An exposed phenylalanine on a target helix was the most distinctive feature of the site studied here. The target was a bacterial OmpA-like domain-containing protein, and the binder was a minibinder of 72 residues.

Target sequence: MDHVLFDFDKTAIKPDGAKILDRLIAFLKENPDKKVDLEGHTDWVGTDQYNQGLSERRAASVKDYLTKRGVDAGRISTRGFGESKPMADNKTRDGRAKNRRVEVKVR

Starting design: QEEEEEENALLRKLMFELRNEIRAIIAENGGSDEARRRYARSSATLTEDGTLIITLNLDDDDDEDEEEEESQ

Predicted starting complex, target first:
């Protein structure tokens, strides 16, 4: 299990990303009827199977962040899309960076 | 219909608060072109059907080196 450190590093939430999530958490606590769908995505580098797993782990990391801070797990769904739904051009470094993301859908 | 308008207003307020947070993060990191490039990839958008979509760029991309290219 300790052998997958690189995959966990690609799913780690940076402190600046945590600030964004903390604002969302405050909102969710003030609005208990709201739910979130967490959708993980990757760029096109790697196999479909690897990227599917990575995207799922990214969504799970965000869910874990929220639940540890008091958001009920029943309000949170997760799904990984691998590389199948790019938002930017995978041919450029900046486009690939944009594709490496989690989309949070508040409803 | 009144509930939908109240929900859209609530989500729109969150959208702007998140956008302000992203700008503050860029400023806290010195406001450099590199900080803008890194953190401007996060966004918040309210769709026409009333879904707030927050895009979180969680990857650490510190190995980019765009300023050292000599192209003349």
């Amino acid at each position: 299990m300790d052998h997958v450190l690189f995959d966990f590093d690609k799913t780690a939430i940076k402190p600046d990303g945590a600030k964004i999530l903390d604002r969302l958490i405050a909102f969710l606590k003030e609005n208990p009827d709201k739910k979130v769908d967490l959708e993980g995505h990757t760029d096109w580098v790697g196999t479909d199977q690897y990227n599917q797993g990575l995207s799922e782990r990214r969504a799970a990391s965000v869910k874990d962040y929220l639940t540890k801070r008091g958001v009920d797990a029943g309000r949170i769904s997760t799904r990984g899309f691998g590389e199948s739904k790019p938002m930017a051009d995978n041919k450029t470094r900046d486009g690939r960076a944009k594709n490496r993301r989690v989309e949070v859908k508040v409803r | 219909q009144e509930e939908e308008e109240e929900e859209n207003a609530l989500l729109r307020k969150l959208m702007f608060e998140l956008r302000n947070e992203i700008r503050a993060i860029i400023a806290e990191n010195g406001g450099s072109d590199e900080a803008r490039r890194r953190y401007a990839r996060s966004s918040a958008t309210l769709t026409e059907d009333g879904t707030l979509i927050i895009t979180l760029n969680l990857d650490d991309d510190d190995d980019e080196d765009e300023e050292e290219e000599e192209s003349q």

In the starting model, the target's Phe27 was covered by Leu10, Leu11 and Leu14 on the binder's first helix. Beside it ran the last strand of the target, which the binder's second strand paired with through its backbone: Leu52 with Val106, Ile54 with Val104 and Leu56 with Val102. Basic target residues, including Arg23, Lys34, Arg58, Arg100 and Arg101, surrounded this apolar core and faced a strongly acidic binder. Mutations were tried in turn on the best design so far, the parent sequence, which was replaced only by a mutant predicted to bind better. The structures were modelled and the direction of each binding change was predicted computationally; neither was confirmed by measurement.

The first mutant combined Leu10Trp, on the first helix, with Thr55Asp, on the second strand. This double substitution was predicted to reduce affinity for the target. Leu10 had packed on the target's Phe27; Trp10 also reached the target's Lys34 and Val106, but the binder's Leu11 lost Phe27 and Leu52 lost its backbone hydrogen bond with Val106. Asp55 made little of the contact Thr55 had made with the target's Arg101. The bulky indole may have disturbed its neighbours, although the two mutations were not separated.

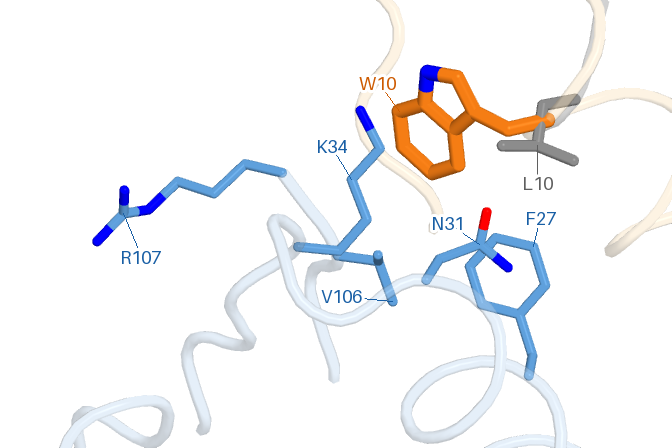
Close-up of Leu10Trp near the target's Phe27, Lys34 and Val106, with the old side chain gray, the new one orange and target residues blue. Only one of the repeated predictions is pictured each time, with dashes for its possible hydrogen bonds; the text goes by what most predictions agree on, which may be fewer bonds.

Leu56Glu altered the paired strand of the binder. Benchmarked against the parent sequence, this mutant was predicted to rank lower for binding. Leu56 had packed on the target's Ile20, Leu21 and Val104, while its backbone bonded with Val102. The mutant's placement was too uncertain for new contacts to be read. A charged side chain was probably ill suited to this apolar pocket.

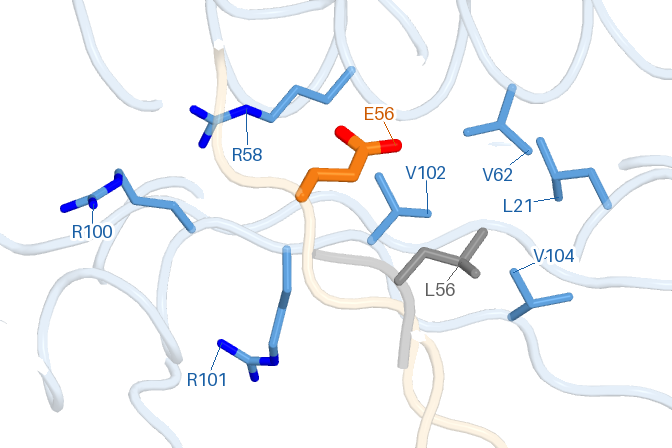
Close-up of Leu56Glu, laid onto the earlier design's pose, near the target's Leu21, Val102 and Val104.

The next mutant carried Glu7Gln on the first helix and Ile54Phe, Thr55Gln and Asn57Val on the second strand. It was predicted to be a binder on par with the parent sequence. Gln7 replaced a salt bridge to the target's Lys34 with a hydrogen bond, Phe54 added contact with Ile20, and Gln55 gained hydrogen bonds to Arg101 and Glu103. Against this, Val57 lost the side-chain hydrogen bond Asn57 had made to the backbone of the target's Ala97. Gains and losses may have offset one another.

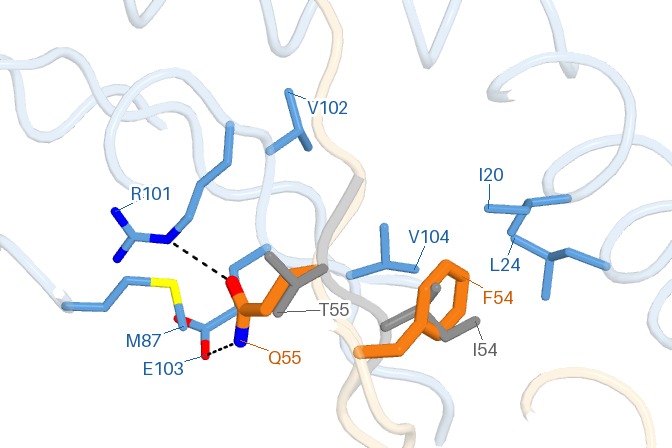
Close-up of Ile54Phe and Thr55Gln near the target's Ile20, Leu24, Arg101 and Glu103.

Ile25Asn changed a first-helix residue at the edge of the site. The substitution was predicted to be neutral with respect to affinity for the target. Ile25 had packed on the target's Asp16, Lys19 and Ile20, whereas Asn25 kept only Asp16. A polar side chain was plausibly tolerated because much of this surface was itself polar.

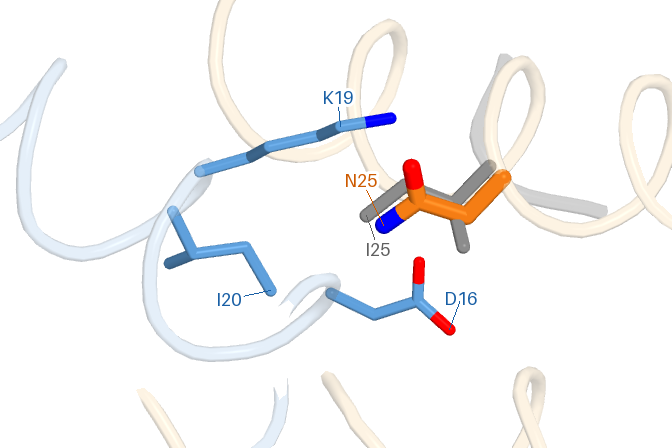
Close-up of Ile25Asn near the target's Asp16, Lys19 and Ile20.

Leu10Val and Glu17Ala on the first helix, Arg41Leu on the second helix and Leu52Val on the second strand were then combined. Benchmarked against the parent sequence, the mutant was predicted to rank equally for binding. Val10 still packed on the target's Phe27, Ala17 packed on Arg23, and Val52 kept its backbone bond with Val106. Leu41 gave up the salt bridge to the target's Asp94 but stayed against Ala97 and Lys98. The retained apolar contacts may have compensated for the lost charge pair.

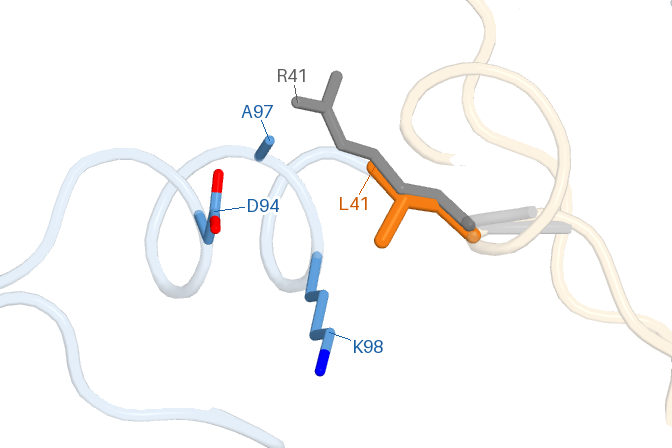
Close-up of Arg41Leu near the target's Asp94, Ala97 and Lys98.

Asp59Arg and Asp60His changed the loop after the second strand. The mutant was modelled as a binder level with the parent sequence. Asp59 had formed salt bridges with the target's Arg58 and Arg100; Arg59 lost them and packed on Lys14. His60 gained packing on Lys10 and Thr11 and a hydrogen bond to the backbone of Lys10, which may have offset the loss.

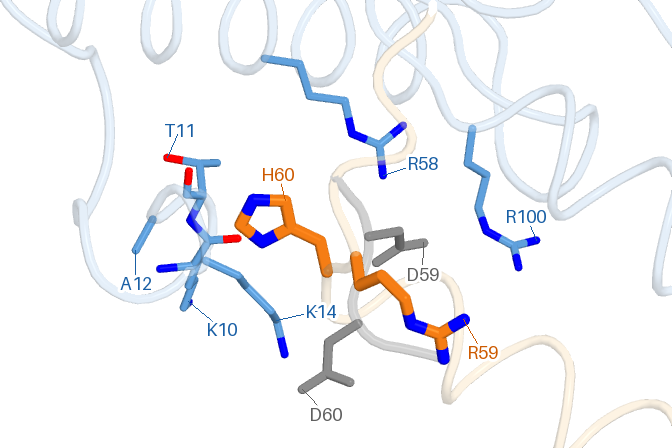
Close-up of Asp59Arg and Asp60His near the target's Lys10, Lys14, Arg58 and Arg100.

Asp62Glu lengthened an acidic side chain on the third helix. The substitution was expected to be neutral with respect to affinity for the target. Asp62 had only grazed the target's Lys14, and Glu62 made no steady contact. With the charge unchanged and so little contact at stake, a small effect was unsurprising.

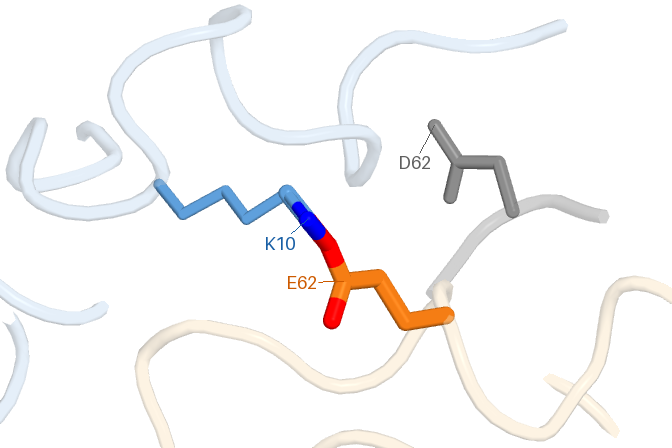
Close-up of Asp62Glu near the target's Lys10, with the old binder laid onto the new pose.

Thr55Val was tested alone on the second strand. Benchmarked against the parent sequence, the mutant was predicted to rank equally for binding. Both side chains packed on the target's Arg101, and their similar size probably explained the result.

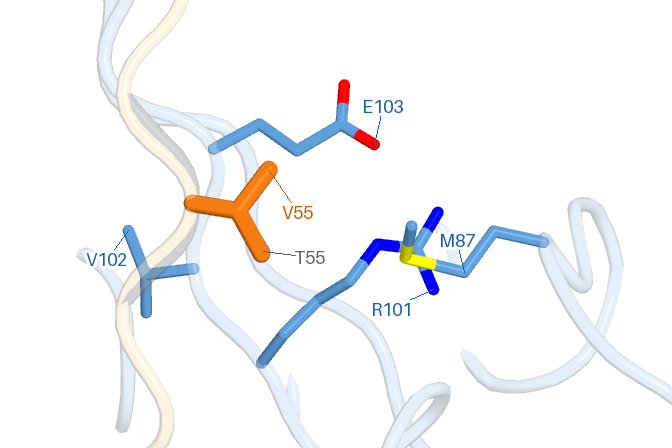
Close-up of Thr55Val near the target's Arg101 and Glu103.

Glu28Gln, on the first helix, was paired with Arg41Asn, on the second. The mutant was predicted to bind about as tightly as the parent sequence. Gln28 exchanged a salt bridge with the target's Lys19 for a hydrogen bond and removed a like charge near Asp16. Asn41 lost the salt bridge to Asp94 and kept only Lys98. Relief of the acidic repulsion may have balanced the lost charge pairs.

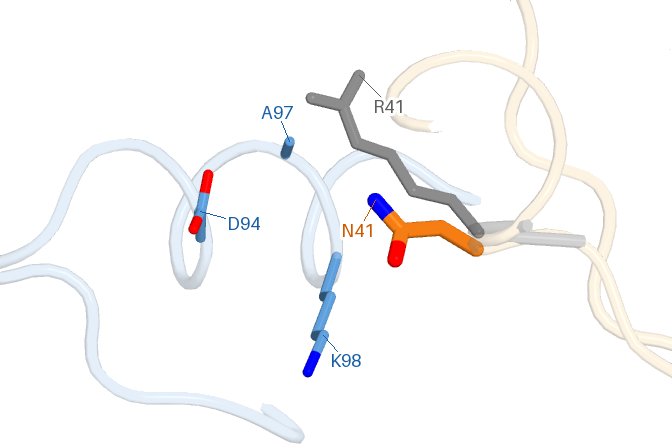
Close-up of Arg41Asn near the target's Asp94, Ala97 and Lys98.

The following mutant joined Glu17Asp and Ile25Asn on the first helix with Ser42Met and Leu58Phe in loops. The combined substitution was predicted to enhance affinity for the target, and it became the parent sequence. Asp17 formed a salt bridge with the target's Arg23, Asn25 hydrogen-bonded to Lys19, and Met42 packed on Asp16. Leu58 had packed on Ile13 and Val102; Phe58 also covered Thr11, Arg58 and Arg101, and its backbone bonded with Arg100. The larger aromatic surface may have helped, but the mutations were not separated.

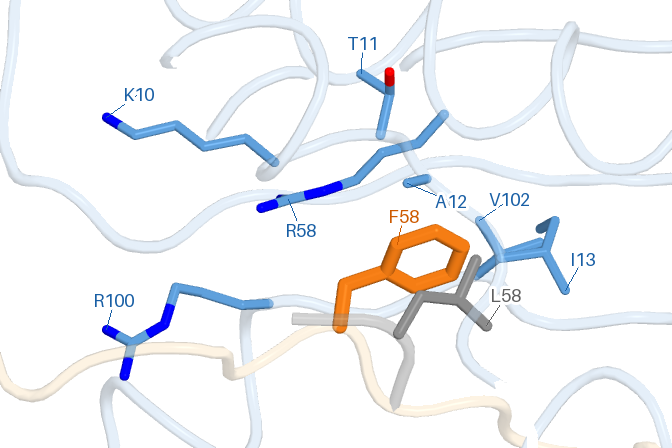
Close-up of Leu58Phe near the target's Thr11, Ile13, Arg58 and Val102.

Glu21Thr, on the first helix, was added together with Thr55Val. Benchmarked against the parent sequence, the mutant was predicted to rank higher for binding, and it was carried forward. Thr21 still packed on the target's Ile20 and Val55 on Arg101, while the binder's Phe58 gained Val62. These modest changes did not clearly explain the improvement. Thr55Val alone had been neutral in the original background, which hinted at a role for Glu21Thr without proving it.

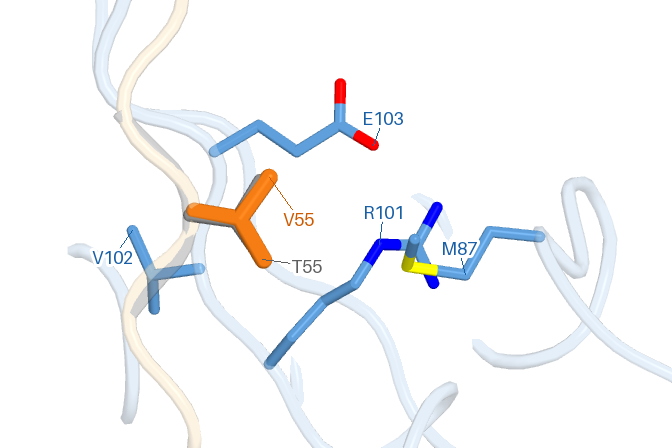
Close-up of Thr55Val near the target's Met87, Arg101 and Glu103.

Asp17His and Arg41Tyr changed the first and second helices. The mutant was predicted to be a looser binder than the parent sequence. His17 barely touched the target's Arg23, with which Asp17 had formed a salt bridge. Tyr41 replaced the salt bridge to Asp94 with a hydrogen bond and kept its packing on Ala97 and Lys98. Loss of the acid facing Arg23 was a plausible cause, though the pair was not separated.

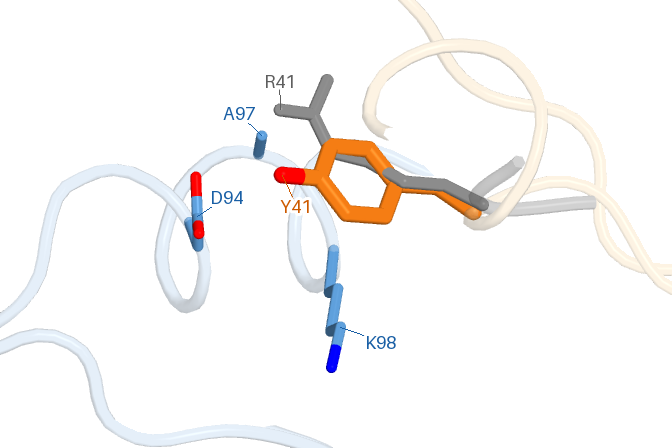
Close-up of Arg41Tyr near the target's Asp94, Ala97 and Lys98.

Phe58Gly removed the aromatic side chain in the binder's loop. The substitution was predicted to reduce affinity for the target. Phe58 had packed on Thr11, Ile13, Arg58, Val62, Arg101 and Val102; Gly58 barely touched Arg100 and lost the backbone bond there. As a single mutation, this pointed to the buried aromatic surface as the likely source of the loss.

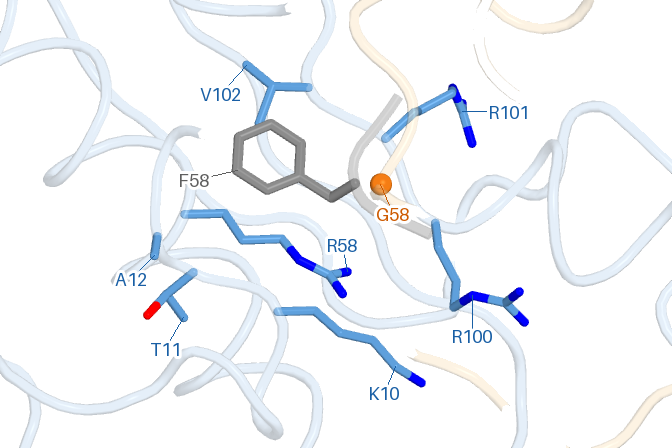
Close-up of Phe58Gly near the target's Thr11, Arg58, Arg101 and Val102.

Glu7Trp, on the first helix, was combined with Asn57His, on the second strand. Benchmarked against the parent sequence, the mutant was predicted to rank lower for binding. Trp7 packed on the target's Phe27, Lys34 and Val106 but gave up the salt bridge to Lys34. His57 kept the hydrogen bond to the backbone of Ala97 and packed on that residue. The lost charge pair may have mattered, but neither mutation was isolated.

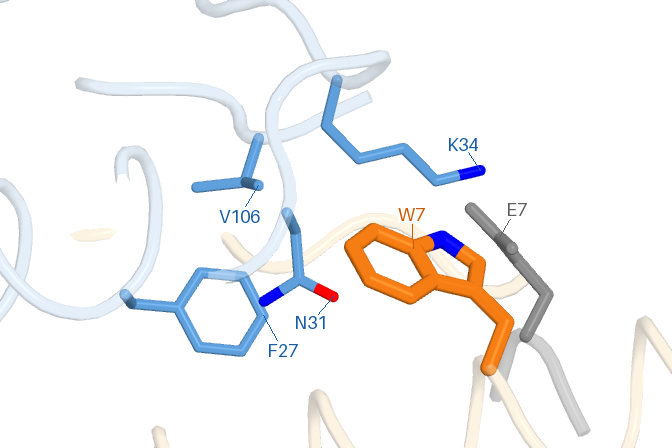
Close-up of Glu7Trp near the target's Phe27, Lys34 and Val106.

Glu7Asp and Asn25Val on the first helix, Leu52Phe on the second strand and Asp65Ser on the third helix came together. The mutant was predicted to be a much looser binder than the parent sequence. Asp7 kept the salt bridge to the target's Lys34, and Phe52 kept both its packing on Val106 and the backbone bond. Val25 lost the hydrogen bond to Lys19, and Ser65 lost a marginal approach to Arg93. These contacts did not account for so large a drop.

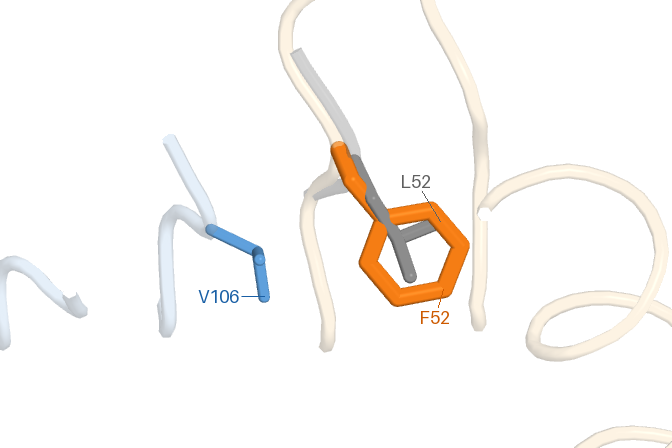
Close-up of Leu52Phe near the target's Val106.

Leu11Tyr on the first helix, Phe58Glu in the loop, and Asp62Glu and Glu64Met on the third helix were tried next. The combined substitution was predicted to reduce affinity for the target greatly. Tyr11 kept Val106 but lost the target's Phe27. Glu58 formed a salt bridge with Arg58 in place of the broad packing of Phe58, while neither third-helix residue made steady contact before or after. Loss of apolar contact at both other positions was the likeliest reason, with their shares unknown.

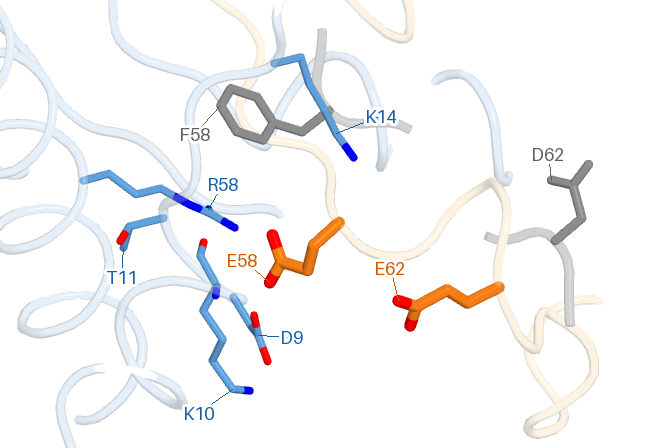
Close-up of Phe58Glu and Asp62Glu near the target's Lys10, Lys14 and Arg58, with the old binder laid onto the new pose.

Glu7Lys, on the first helix, accompanied Phe58Ala, in the loop. Benchmarked against the parent sequence, the mutant was predicted to rank lower for binding. Lys7 barely touched the target's Lys34, a residue of like charge, where Glu7 had made a salt bridge. Ala58 packed only on Arg58 and Arg100, although its backbone bond with Arg100 remained. Lost charge pairing and lost aromatic surface could each have contributed.

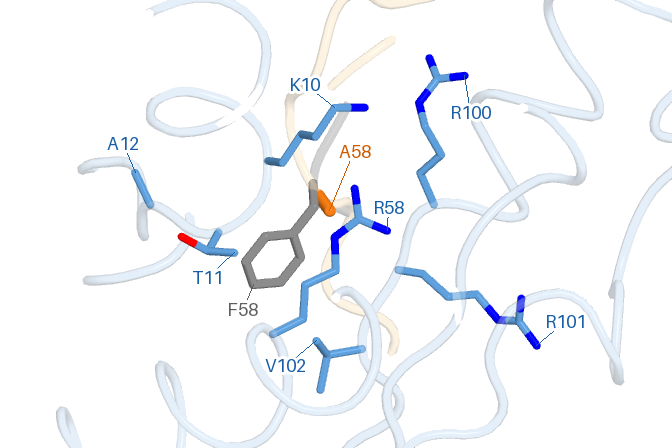
Close-up of Phe58Ala near the target's Thr11, Arg58, Arg101 and Val102.

Asp60Thr was made alone in the loop after the second strand. The mutant was predicted to be a tighter binder than the parent sequence, which it replaced. Asp60 had barely touched the target's Asp9, Lys10 and Lys14, and Thr60 made equally slight contact with Asp9 and Lys14. Elsewhere, Thr21 gained packing on Arg23. The contacts did not explain the gain.

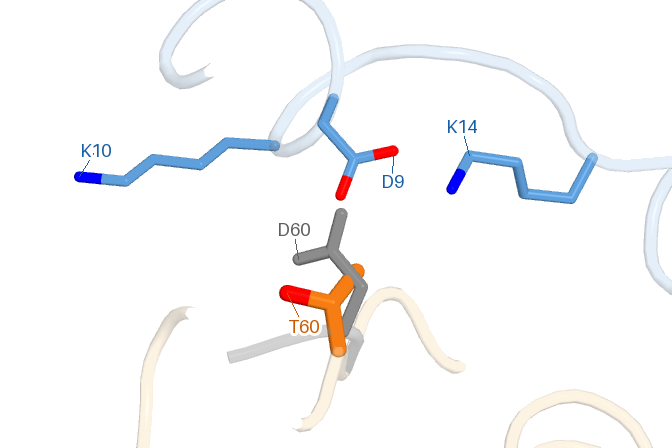
Close-up of Asp60Thr near the target's Asp9, Lys10 and Lys14.

This last mutant was the best design overall, and its predicted binding was far better than that of the starting design. It carried Glu17Asp, Glu21Thr, Ile25Asn, Ser42Met, Thr55Val, Leu58Phe and Asp60Thr.

Final design: QEEEEEENALLRKLMFDLRNTIRANIAENGGSDEARRRYARMSATLTEDGTLIIVLNFDTDDDEDEEEEESQ

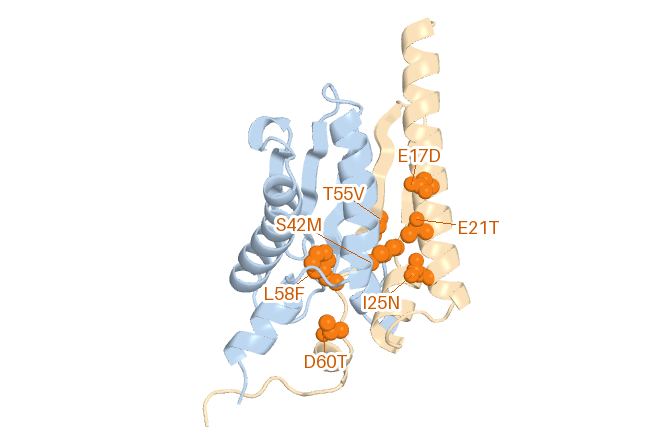
The whole final complex, with the target pale blue, the binder pale orange and the side chains that differ from the start shown as orange spheres.

Taken together, the predictions favored an apolar core with acidic side chains around it. Position 58 of the binder called for a large aromatic: glycine alone weakened predicted binding, and alanine and glutamate appeared only in weaker combinations. Position 56 called for an apolar side chain, since glutamate alone was unfavorable. Leucines at 10, 11 and 14 suited the target's Phe27; valine at 10 was tolerated in a combination, whereas Trp10 and Tyr11 occurred in weaker ones. At 52, leucine was the safe choice, with valine tolerated and phenylalanine present in a much weaker mutant.

At the rim, an acid at 17 suited the target's Arg23, although alanine was tolerated in one combination. Glutamate at 7 suited Lys34; glutamine was tolerated, while lysine, tryptophan and even aspartate came in weaker combinations whose causes remained unresolved. Position 55 accepted valine, and position 25 accepted asparagine. Position 41 was permissive toward leucine and asparagine in combinations, so its salt bridge to Asp94 did not appear essential. Threonine was favored at 60 for reasons the contacts did not reveal. The clearest things to avoid were a charge at position 56 and the loss of the aromatic side chain at 58.